# Reading a nanobody interface with an AsnC/Lrp domain, swap by swap

A tryptophan sits on a strand of the target, beside a helix, in the patch where this nanobody is modelled to bind. The target is a transcription regulator AsnC/Lrp ligand binding domain-containing protein from Chloroflexota. Every structure and outcome here comes from computation, not from experiment.

Target sequence: MTKKAFVLINTAEGKAREVSDSIKQRNGVVSAHTVTGPYDVIAVVEAEDFTEMGNIVTAKIAHISGVDRWTVCAEHH

Starting nanobody: QVQLVESGGGLVQAGGSLTLSCVASGRIDSNYTIGWFRQAPGKEREFVAAIRWSDGITNYADSVKGRFTISRDDAKNTVYLQMNSLKPEETAVYYCAAWPWVYGEVYSKKDIYWGQGTQVTVSS

A model of the two together, with the target as the first chain:
Amino acid sequence: MTKKAFVLINTAEGKAREVSDSIKQRNGVVSAHTVTGPYDVIAVVEAEDFTEMGNIVTAKIAHISGVDRWTVCAEHH
Amino acid sequence: QVQLVESGGGLVQAGGSLTLSCVASGRIDSNYTIGWFRQAPGKEREFVAAIRWSDGITNYADSVKGRFTISRDDAKNTVYLQMNSLKPEETAVYYCAAWPWVYGEVYSKKDIYWGQGTQVTVSS
Repeated sequence: MTKKAFVLINTAEGKAREVSDSIKQRNGVVSAHTVTGPYDVIAVVEAEDFTEMGNIVTAKIAHISGVDRWTVCAEHH
Repeated sequence: QVQLVESGGGLVQAGGSLTLSCVASGRIDSNYTIGWFRQAPGKEREFVAAIRWSDGITNYADSVKGRFTISRDDAKNTVYLQMNSLKPEETAVYYCAAWPWVYGEVYSKKDIYWGQGTQVTVSS
């Protein structure tokens, strides 16, 4: 059963578009968006379970140049 | 504040076995997961296996499920990866990593610990 989460990202100054474009290319990422407000990029991620979700974020997103901080929010129904 | 040291890499023939070890120095918080990633030349670092520190729940990449087993020895602060039936395409540098994973918490790169890596070479 696939789980969905939203990754709320703060980037280095001026890097939101570059980070969003790089995130879109990663396996497990459904979409990524530059946004207004307290965050710079929001990515939508899908994974089979909690551990895989953490692995995608750790391996795929957190290491992208320009990513400073992130918070992962599970989809709430 | 946590240091990770891998060992056990080497050269092995296809179909063979190796056991990797990862010794953690320092205190591992209960919200941490410890696991293994691997990276072949020119490829992205990919997830292999993980064990959640609080309860020992394991997770495996589909490509290794049934052949690899992750385990831990709490007394030695050590995580093991038993790799059986190795394939040439599993040649890579294997990294131990420790990361915190809780929904809703704010993380940065300083929260993730990586080992230096150990080379595994599987000959055909």

Numbering runs sequentially along each chain, without an antibody scheme. At the start, the binder's CDR3 loop pairs with the target strand through backbone hydrogen bonds, from Gly104 to target Val72 and from Tyr107 to target Trp70. Each mutant is built on and compared with the best design so far, initially the starting nanobody.

## Asn59 to Tyr

Binder Asn59, in CDR2, rests against target Thr51. How does binding shift, if at all, with tyrosine here?

Prediction: It hardly shifts, and the swap is set aside. Tyr59 meets the same threonine, so the ring finds no new partner. Elsewhere, binder Lys109 loses contact with target Trp70.

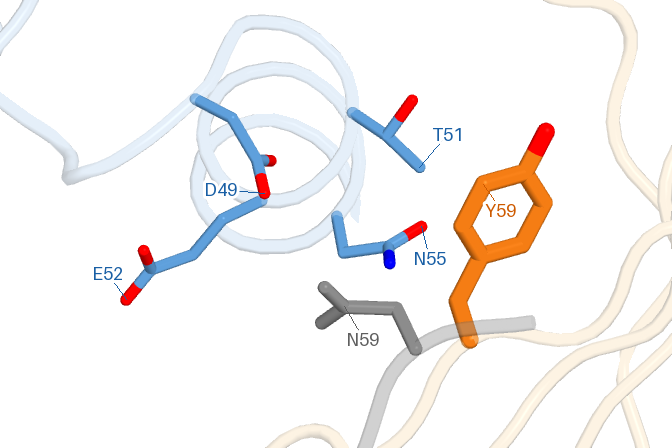
Asn59 to Tyr, with the old side chain gray, the new one orange, and target Asp49, Thr51, Glu52 and Asn55 blue. Each close-up shows one of several predicted models, with close polar atoms joined by dashes; a bond that most other predictions lack is treated as absent in the text.

## Glu105 to Gln

Glu105, in CDR3, only grazes target Trp70, Thr71 and Val72. Would dropping the glutamine mutant mean missing a better binder?

Prediction: No, it binds about the same. Gln105 is just as peripheral, which may be why losing the charge matters little. Binder Trp99 picks up a contact with target Asn55.

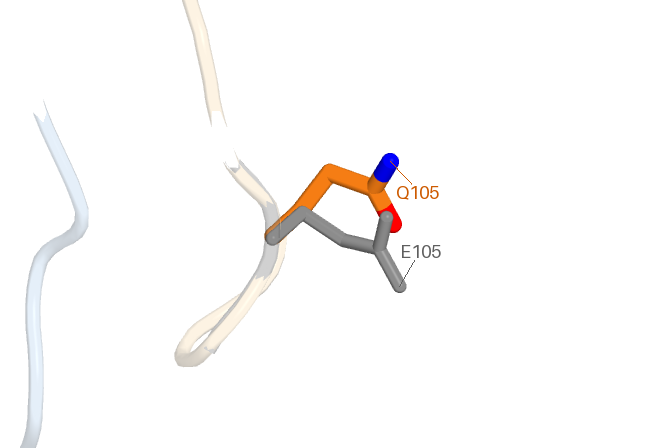
Glu105 to Gln, with no target residue near enough to draw.

## Gly104 to Val

Binder Gly104 pairs its backbone with that of target Val72. Is valine an improvement?

Prediction: No, a regression, so glycine stays. The hydrogen bond survives, and the contacts do not explain the decline. A branched side chain may strain a backbone shape that glycine adopts easily.

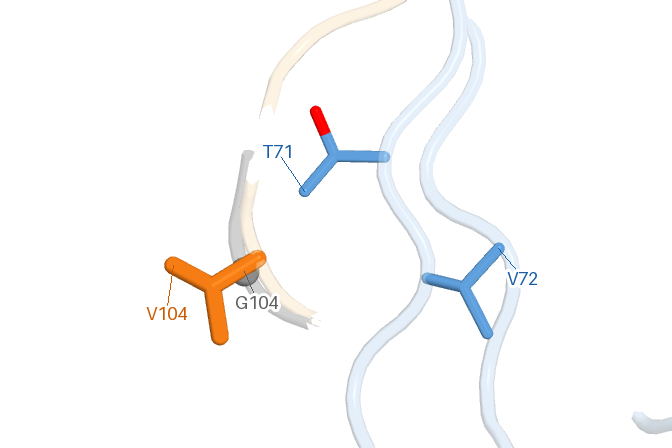
Gly104 to Val beside target Thr71 and Val72.

## Tyr103 to Thr

Tyr103, in CDR3, covers a hydrophobic patch formed by target Phe50, Val72 and Ala74. What is the verdict on threonine?

Prediction: Indifferent, with no real change in binding. Thr103 merely brushes target Val72, Cys73 and Ala74, and binder Trp101 loses its hydrogen bond to the target Phe50 backbone. A new hydrogen bond from binder Arg52 to target Thr51 may compensate.

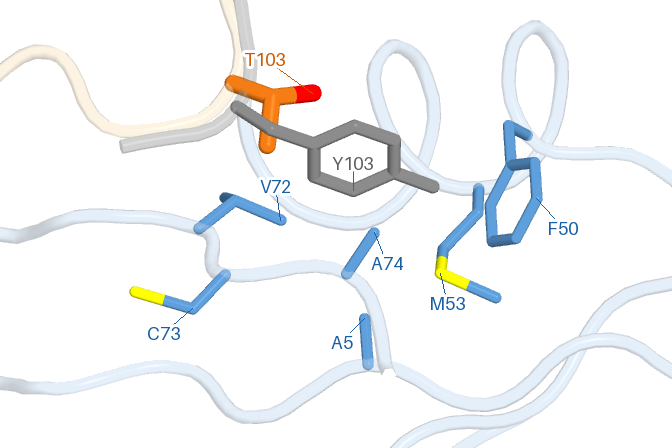
Tyr103 to Thr near target Phe50, Val72, Cys73 and Ala74.

## Asn59 to Lys, Tyr103 to His and Lys109 to Tyr

Binder Asn59 touches target Thr51, and Tyr103 covers the hydrophobic patch. Lys109, in CDR3, lies against target His63 and Trp70 and hydrogen bonds to the Ile64 backbone. How does binding shift with all three swapped?

Prediction: It shifts downward. The mutant cannot be placed reliably on the target, so there are no contacts to interpret, and no single swap can be blamed.

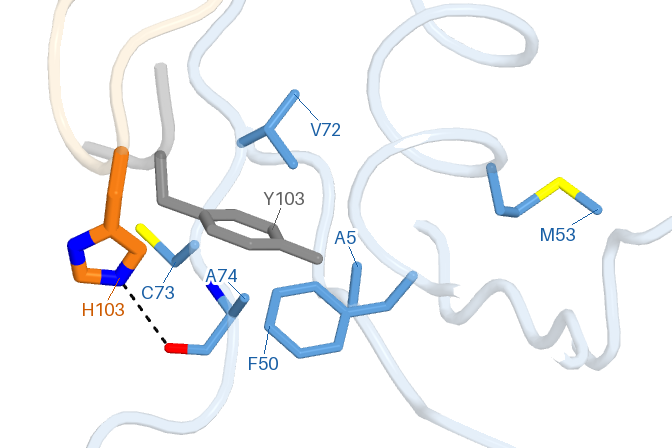
Tyr103 to His, one of the three swaps, with target Phe50, Met53, Val72 and Ala74.

## Tyr103 to Leu and Gly104 to Phe

These CDR3 neighbours supply packing on the hydrophobic patch and the backbone bond to target Val72, respectively. Would skipping this pair of swaps cost us a better binder?

Prediction: No, binding declines. Leu103 reaches target Phe50 and Val72 but not Ala74, while Phe104 keeps the backbone bond and touches target Cys73. Binder Glu105 gains a backbone hydrogen bond to target Thr71, but binder Lys109 and Trp114 part from target Trp70 and His63, respectively. Given the earlier valine result, losing glycine is a plausible cause.

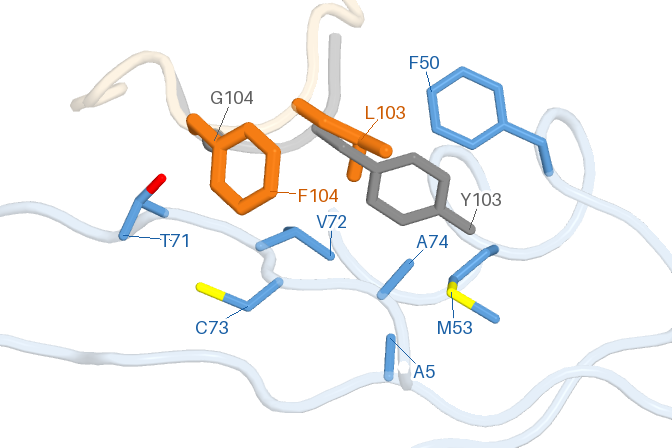
Tyr103 to Leu and Gly104 to Phe, with target Phe50, Thr71, Val72, Cys73 and Ala74.

## Tyr103 to Trp and Ile112 to Ser

Binder Tyr103 sits on the hydrophobic patch, and Ile112, late in CDR3, leans on target Trp70. Does enlarging one and shrinking the other improve binding?

Prediction: No, it is neither better nor worse. Trp103 extends its reach to target Ala5, Met53 and Cys73, and the backbones of binder Gly104 and Glu105 bond to target Thr71. However, binder Ser112 and Lys109 both let go of Trp70, and Trp101 loses its hydrogen bond. Gains and losses may cancel.

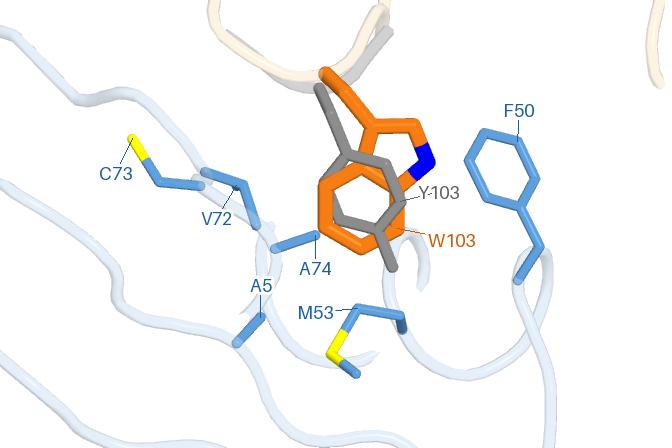
Tyr103 to Trp among target Ala5, Phe50, Met53, Val72, Cys73 and Ala74.

## Asn59 to Glu and Tyr107 to Ala

Binder Asn59 meets target Thr51, while Tyr107 both presses against target Trp70 and pairs with its backbone. What is the verdict on these swaps together?

Prediction: Unfavorable, with weaker binding and no dependable bound arrangement. Alanine removes a ring from beside Trp70, and glutamate would bring negative charge near target Asp49 and Glu52. Either could contribute.

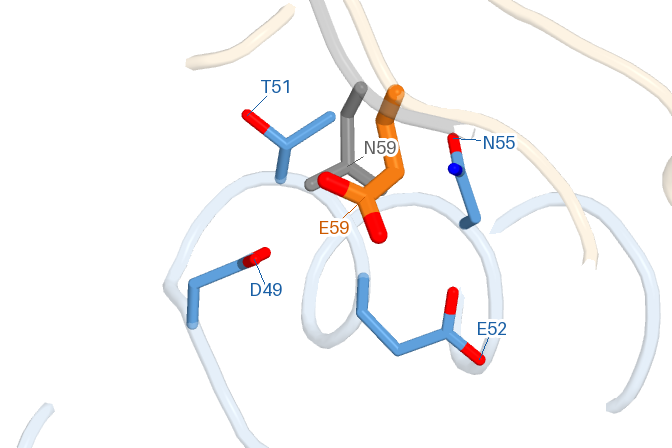
Asn59 to Glu near target Asp49, Thr51, Glu52 and Asn55.

## Asn59 to Leu

Leucine puts a nonpolar side chain of similar size where binder Asn59 touches target Thr51. Does binding shift?

Prediction: Not appreciably. Leu59 contacts both Thr51 and Glu52 on the target. Together with the tyrosine result, this suggests a position that tolerates different uncharged side chains without rewarding them.

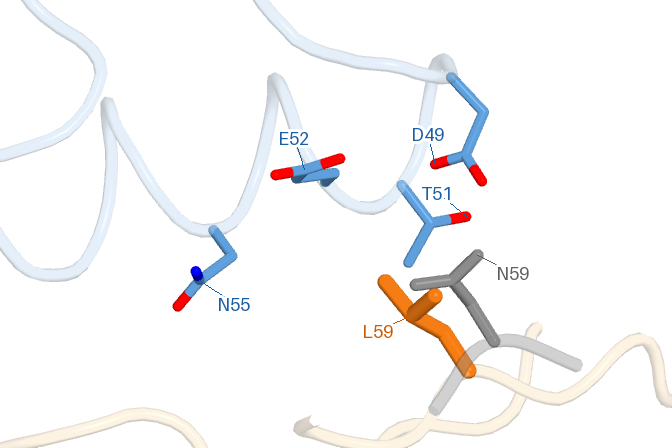
Asn59 to Leu beside target Asp49, Thr51, Glu52 and Asn55.

## Arg52 to Met, Tyr103 to Val and Ile112 to Lys

Arg52, in CDR2, skims target Phe50, while binder Tyr103 covers the hydrophobic patch and Ile112 touches target Trp70. Would leaving out this triple mutant mean missing a better binder?

Prediction: No, binding declines sharply. No trustworthy complex emerges, so any explanation is tentative. Shrinking one hydrophobic contact while putting a charge at another may weaken two parts of the CDR3 interface at once.

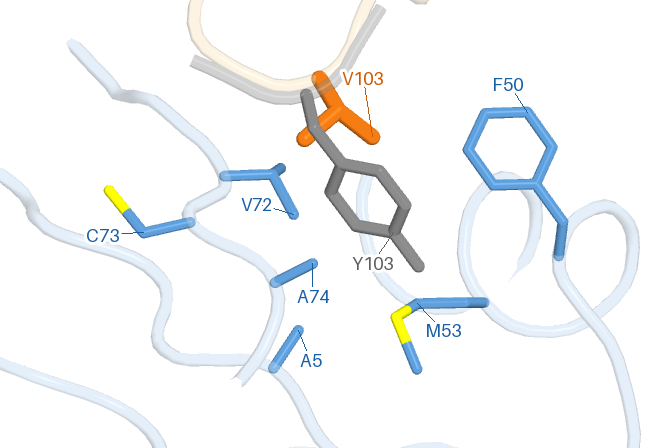
Tyr103 to Val with target Phe50, Met53, Val72 and Ala74.

## Ala50 to Thr and Ile112 to Phe

Ala50, in CDR2, has no lasting contact with the target, and binder Ile112 rests on target Trp70. Are larger side chains at both an improvement?

Prediction: No, binding stays level. Phe112 spans target Thr58, Ala62 and Trp70, and Thr50 grazes target Ala59. Framework contacts rearrange and binder Gly104 gains a hydrogen bond to target Thr71. These additions may be offset by losing the Trp101 hydrogen bond and the salt bridge from binder Glu44 to target Arg26.

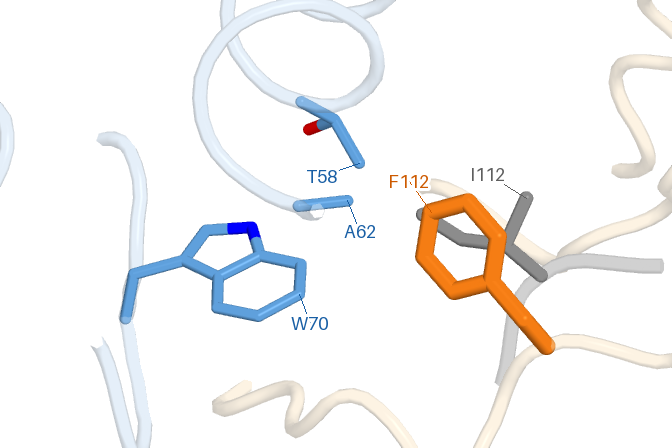
Ile112 to Phe with target Thr58, Ala62 and Trp70.

## Glu105 to Leu, Val106 to Phe and Ser108 to Ala

In CDR3, Val106 lies against target Arg69, while Glu105 and Ser108 only skim the target strand. What is the verdict on making this stretch more hydrophobic?

Prediction: Unfavorable, with weaker binding. Yet Phe106 touches target Tyr39, Arg69, Trp70 and Thr71, the Leu105 backbone bonds to Thr71, and Ala108 remains marginal. The contacts do not account for the loss, a reminder that touching more need not mean fitting better.

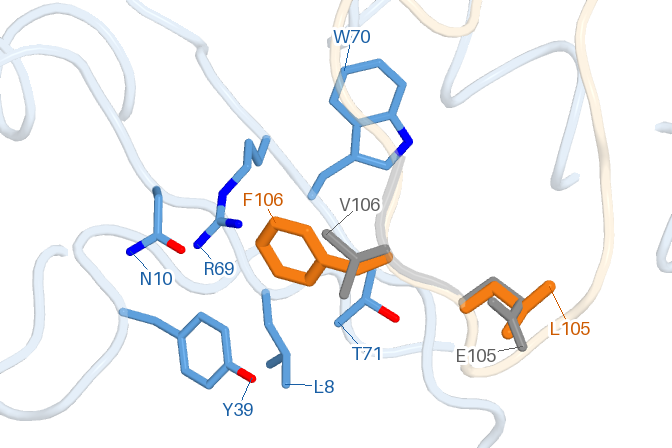
Val106 to Phe and Glu105 to Leu near target Tyr39, Arg69, Trp70 and Thr71.

## Trp101 to Phe

Trp101, in CDR3, nestles among target Phe50, Met53, Gly54 and Val72 and donates a hydrogen bond to the Phe50 backbone. How does binding shift with phenylalanine?

Prediction: It shifts upward, and this mutant replaces the start as the best design so far. Phe101 keeps the same packing partners without the hydrogen bond. The smaller, wholly nonpolar ring may fit more comfortably between helix and strand.

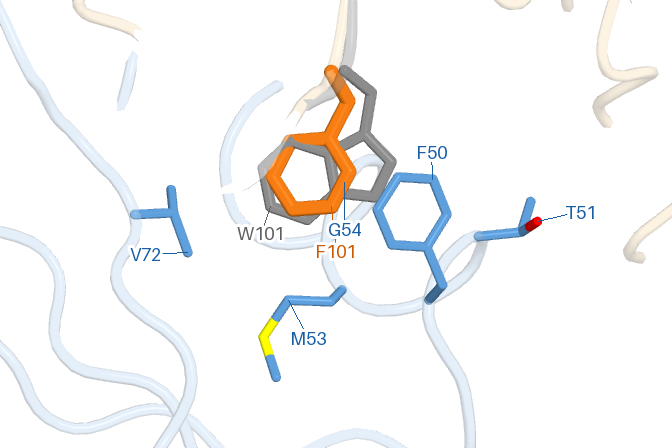
Trp101 to Phe among target Phe50, Thr51, Met53, Gly54 and Val72.

## Trp99 to Ile, Tyr103 to Leu and Val106 to Thr

With Phe101 in place, CDR3's Trp99 touches target Asn55 and Thr58, Tyr103 covers the hydrophobic patch and target Met53, and Val106 meets target Arg69. Would dropping these three swaps mean missing a better binder?

Prediction: Yes, this mutant binds far better, and all three are carried forward. Ile99 retains target Thr58, Leu103 covers target Phe50, Val72 and Ala74, and Thr106 hydrogen bonds to target Thr71. Binder Arg52 and Ile57 settle against target Thr51, and framework Phe37 moves from target Ala59 to His63. Binder Phe47 leaves target Asn55, and Lys109 loses its bond to target Ile64.

Trimmer side chains may let the loop seat better, while threonine adds a hydroxyl to a valine-like shape. The credit cannot be divided among them. Leu103 also appeared in the poorer mutant with Phe104, so its company seems to matter.

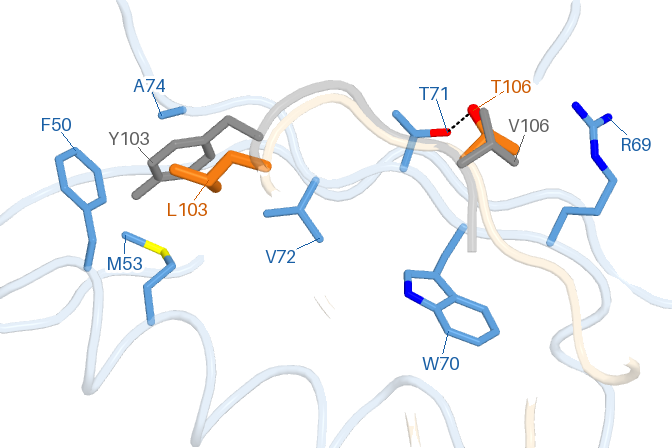
Tyr103 to Leu and Val106 to Thr, with target Phe50, Arg69, Thr71, Val72 and Ala74.

## Glu105 to Ser

Binder Glu105 still only brushes target Trp70, Thr71 and Val72. Does serine improve binding?

Prediction: No, it is neither better nor worse, and glutamate stays. Ser105 makes the same faint contacts, consistent with a side chain that contributes little directly.

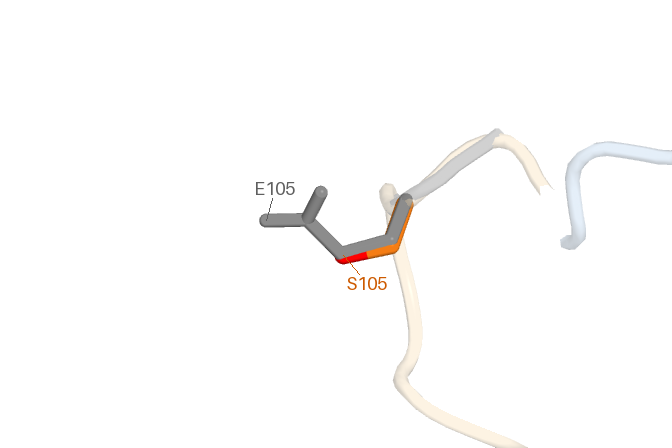
Glu105 to Ser, with no target residue within drawing distance.

## Ile34 to Met

Ile34, in CDR1, makes no consistent contact with the target. What is the verdict on methionine?

Prediction: Indifferent, with binding essentially unchanged. Met34 does not engage the target either, and the nanobody probably accommodates one hydrophobic side chain in place of another.

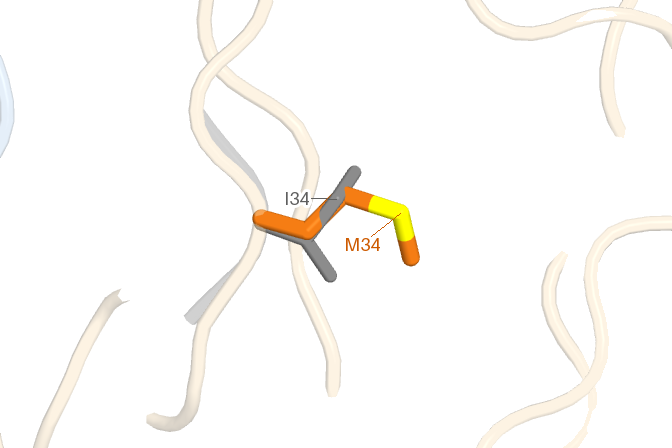
Ile34 to Met, with no target residue close enough to show.

## Glu105 to Ser and Lys110 to Arg

Binder Glu105 skims the target strand, and Lys110, also in CDR3, has no stable target partner. How does binding shift when both are swapped?

Prediction: It stays about where it was, so the pair is not kept. Ser105 remains marginal and Arg110 keeps the positive charge without finding a partner, so the target probably sees much the same surface.

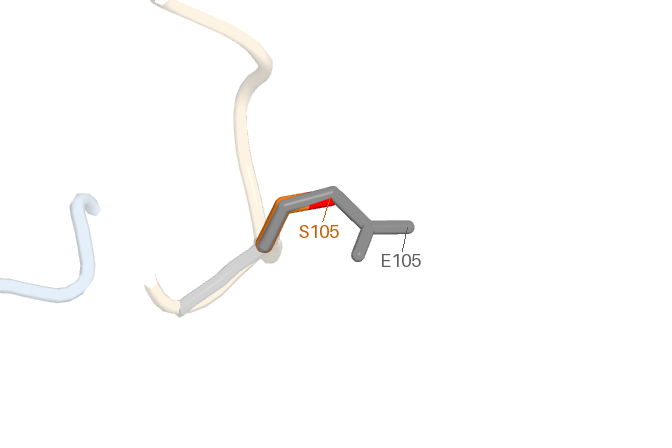
Glu105 to Ser in this double mutant, with no target residue near enough to appear.

## Val102 to Arg and Glu105 to Ser

Val102, in CDR3, has no persistent target contact, and binder Glu105 lies at the fringe of the strand. Would passing over this pair mean missing a better binder?

Prediction: Yes, it binds better, and both swaps are kept. Arg102 finds no steady partner and Ser105 still only grazes the strand, so the contacts leave the gain unexplained. Serine alone made no real difference, which points to arginine or the combination. A more positive loop or one less exposed hydrophobic group might help.

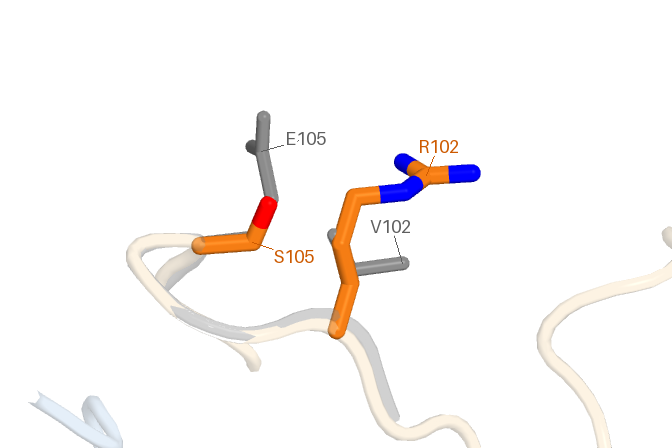
Val102 to Arg and Glu105 to Ser, with no target residue close enough to draw.

## What this target wants from a binder

The overall best design carries Trp99 to Ile, Trp101 to Phe, Val102 to Arg, Tyr103 to Leu, Glu105 to Ser and Val106 to Thr. It is predicted to bind far better than the start, and its interface is modelled with confidence.

Final nanobody: QVQLVESGGGLVQAGGSLTLSCVASGRIDSNYTIGWFRQAPGKEREFVAAIRWSDGITNYADSVKGRFTISRDDAKNTVYLQMNSLKPEETAVYYCAAIPFRLGSTYSKKDIYWGQGTQVTVSS

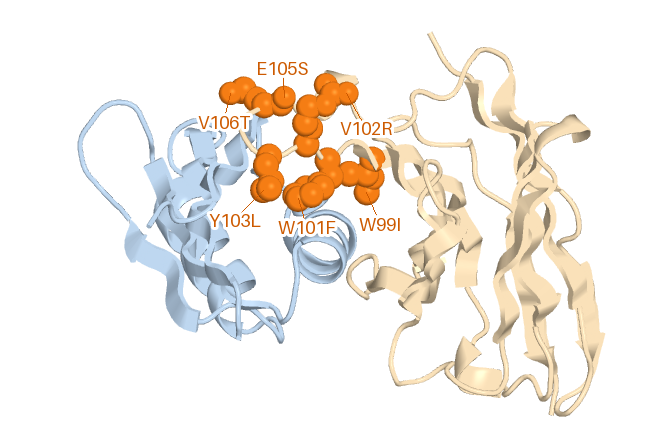
The whole final complex, with the target pale blue, the binder pale orange and the side chains that differ from the start as orange spheres.

The predictions favor a CDR3 that pairs with the target strand, through backbone bonds from Gly104 to target Val72, Tyr107 to target Trp70 and Lys109 to target Asp68. In the final model that lysine also forms a salt bridge with Asp68, while binder Pro100, Tyr107 and Ile112 surround Trp70 with nonpolar surface. CDR2 supports the interface at target Thr51 and Asn55, and framework aromatics at target Ala59 and His63.

They also favor moderately sized hydrophobic side chains. The clearest case is phenylalanine at binder position 101, against target Met53, Gly54, Val57 and Val72. Isoleucine at 99, leucine at 103 and a small hydrogen-bonding threonine at 106 are favored as a set, as are arginine at 102 and serine at 105.

The predictions argue against replacing Gly104 with a bulky residue or making binder positions 105, 106 and 108 more hydrophobic together. Charges at 59 or 112 and removal of the Tyr107 ring also deserve caution, though each was tried only alongside other swaps. Extra contacts alone do not reliably bring stronger predicted binding.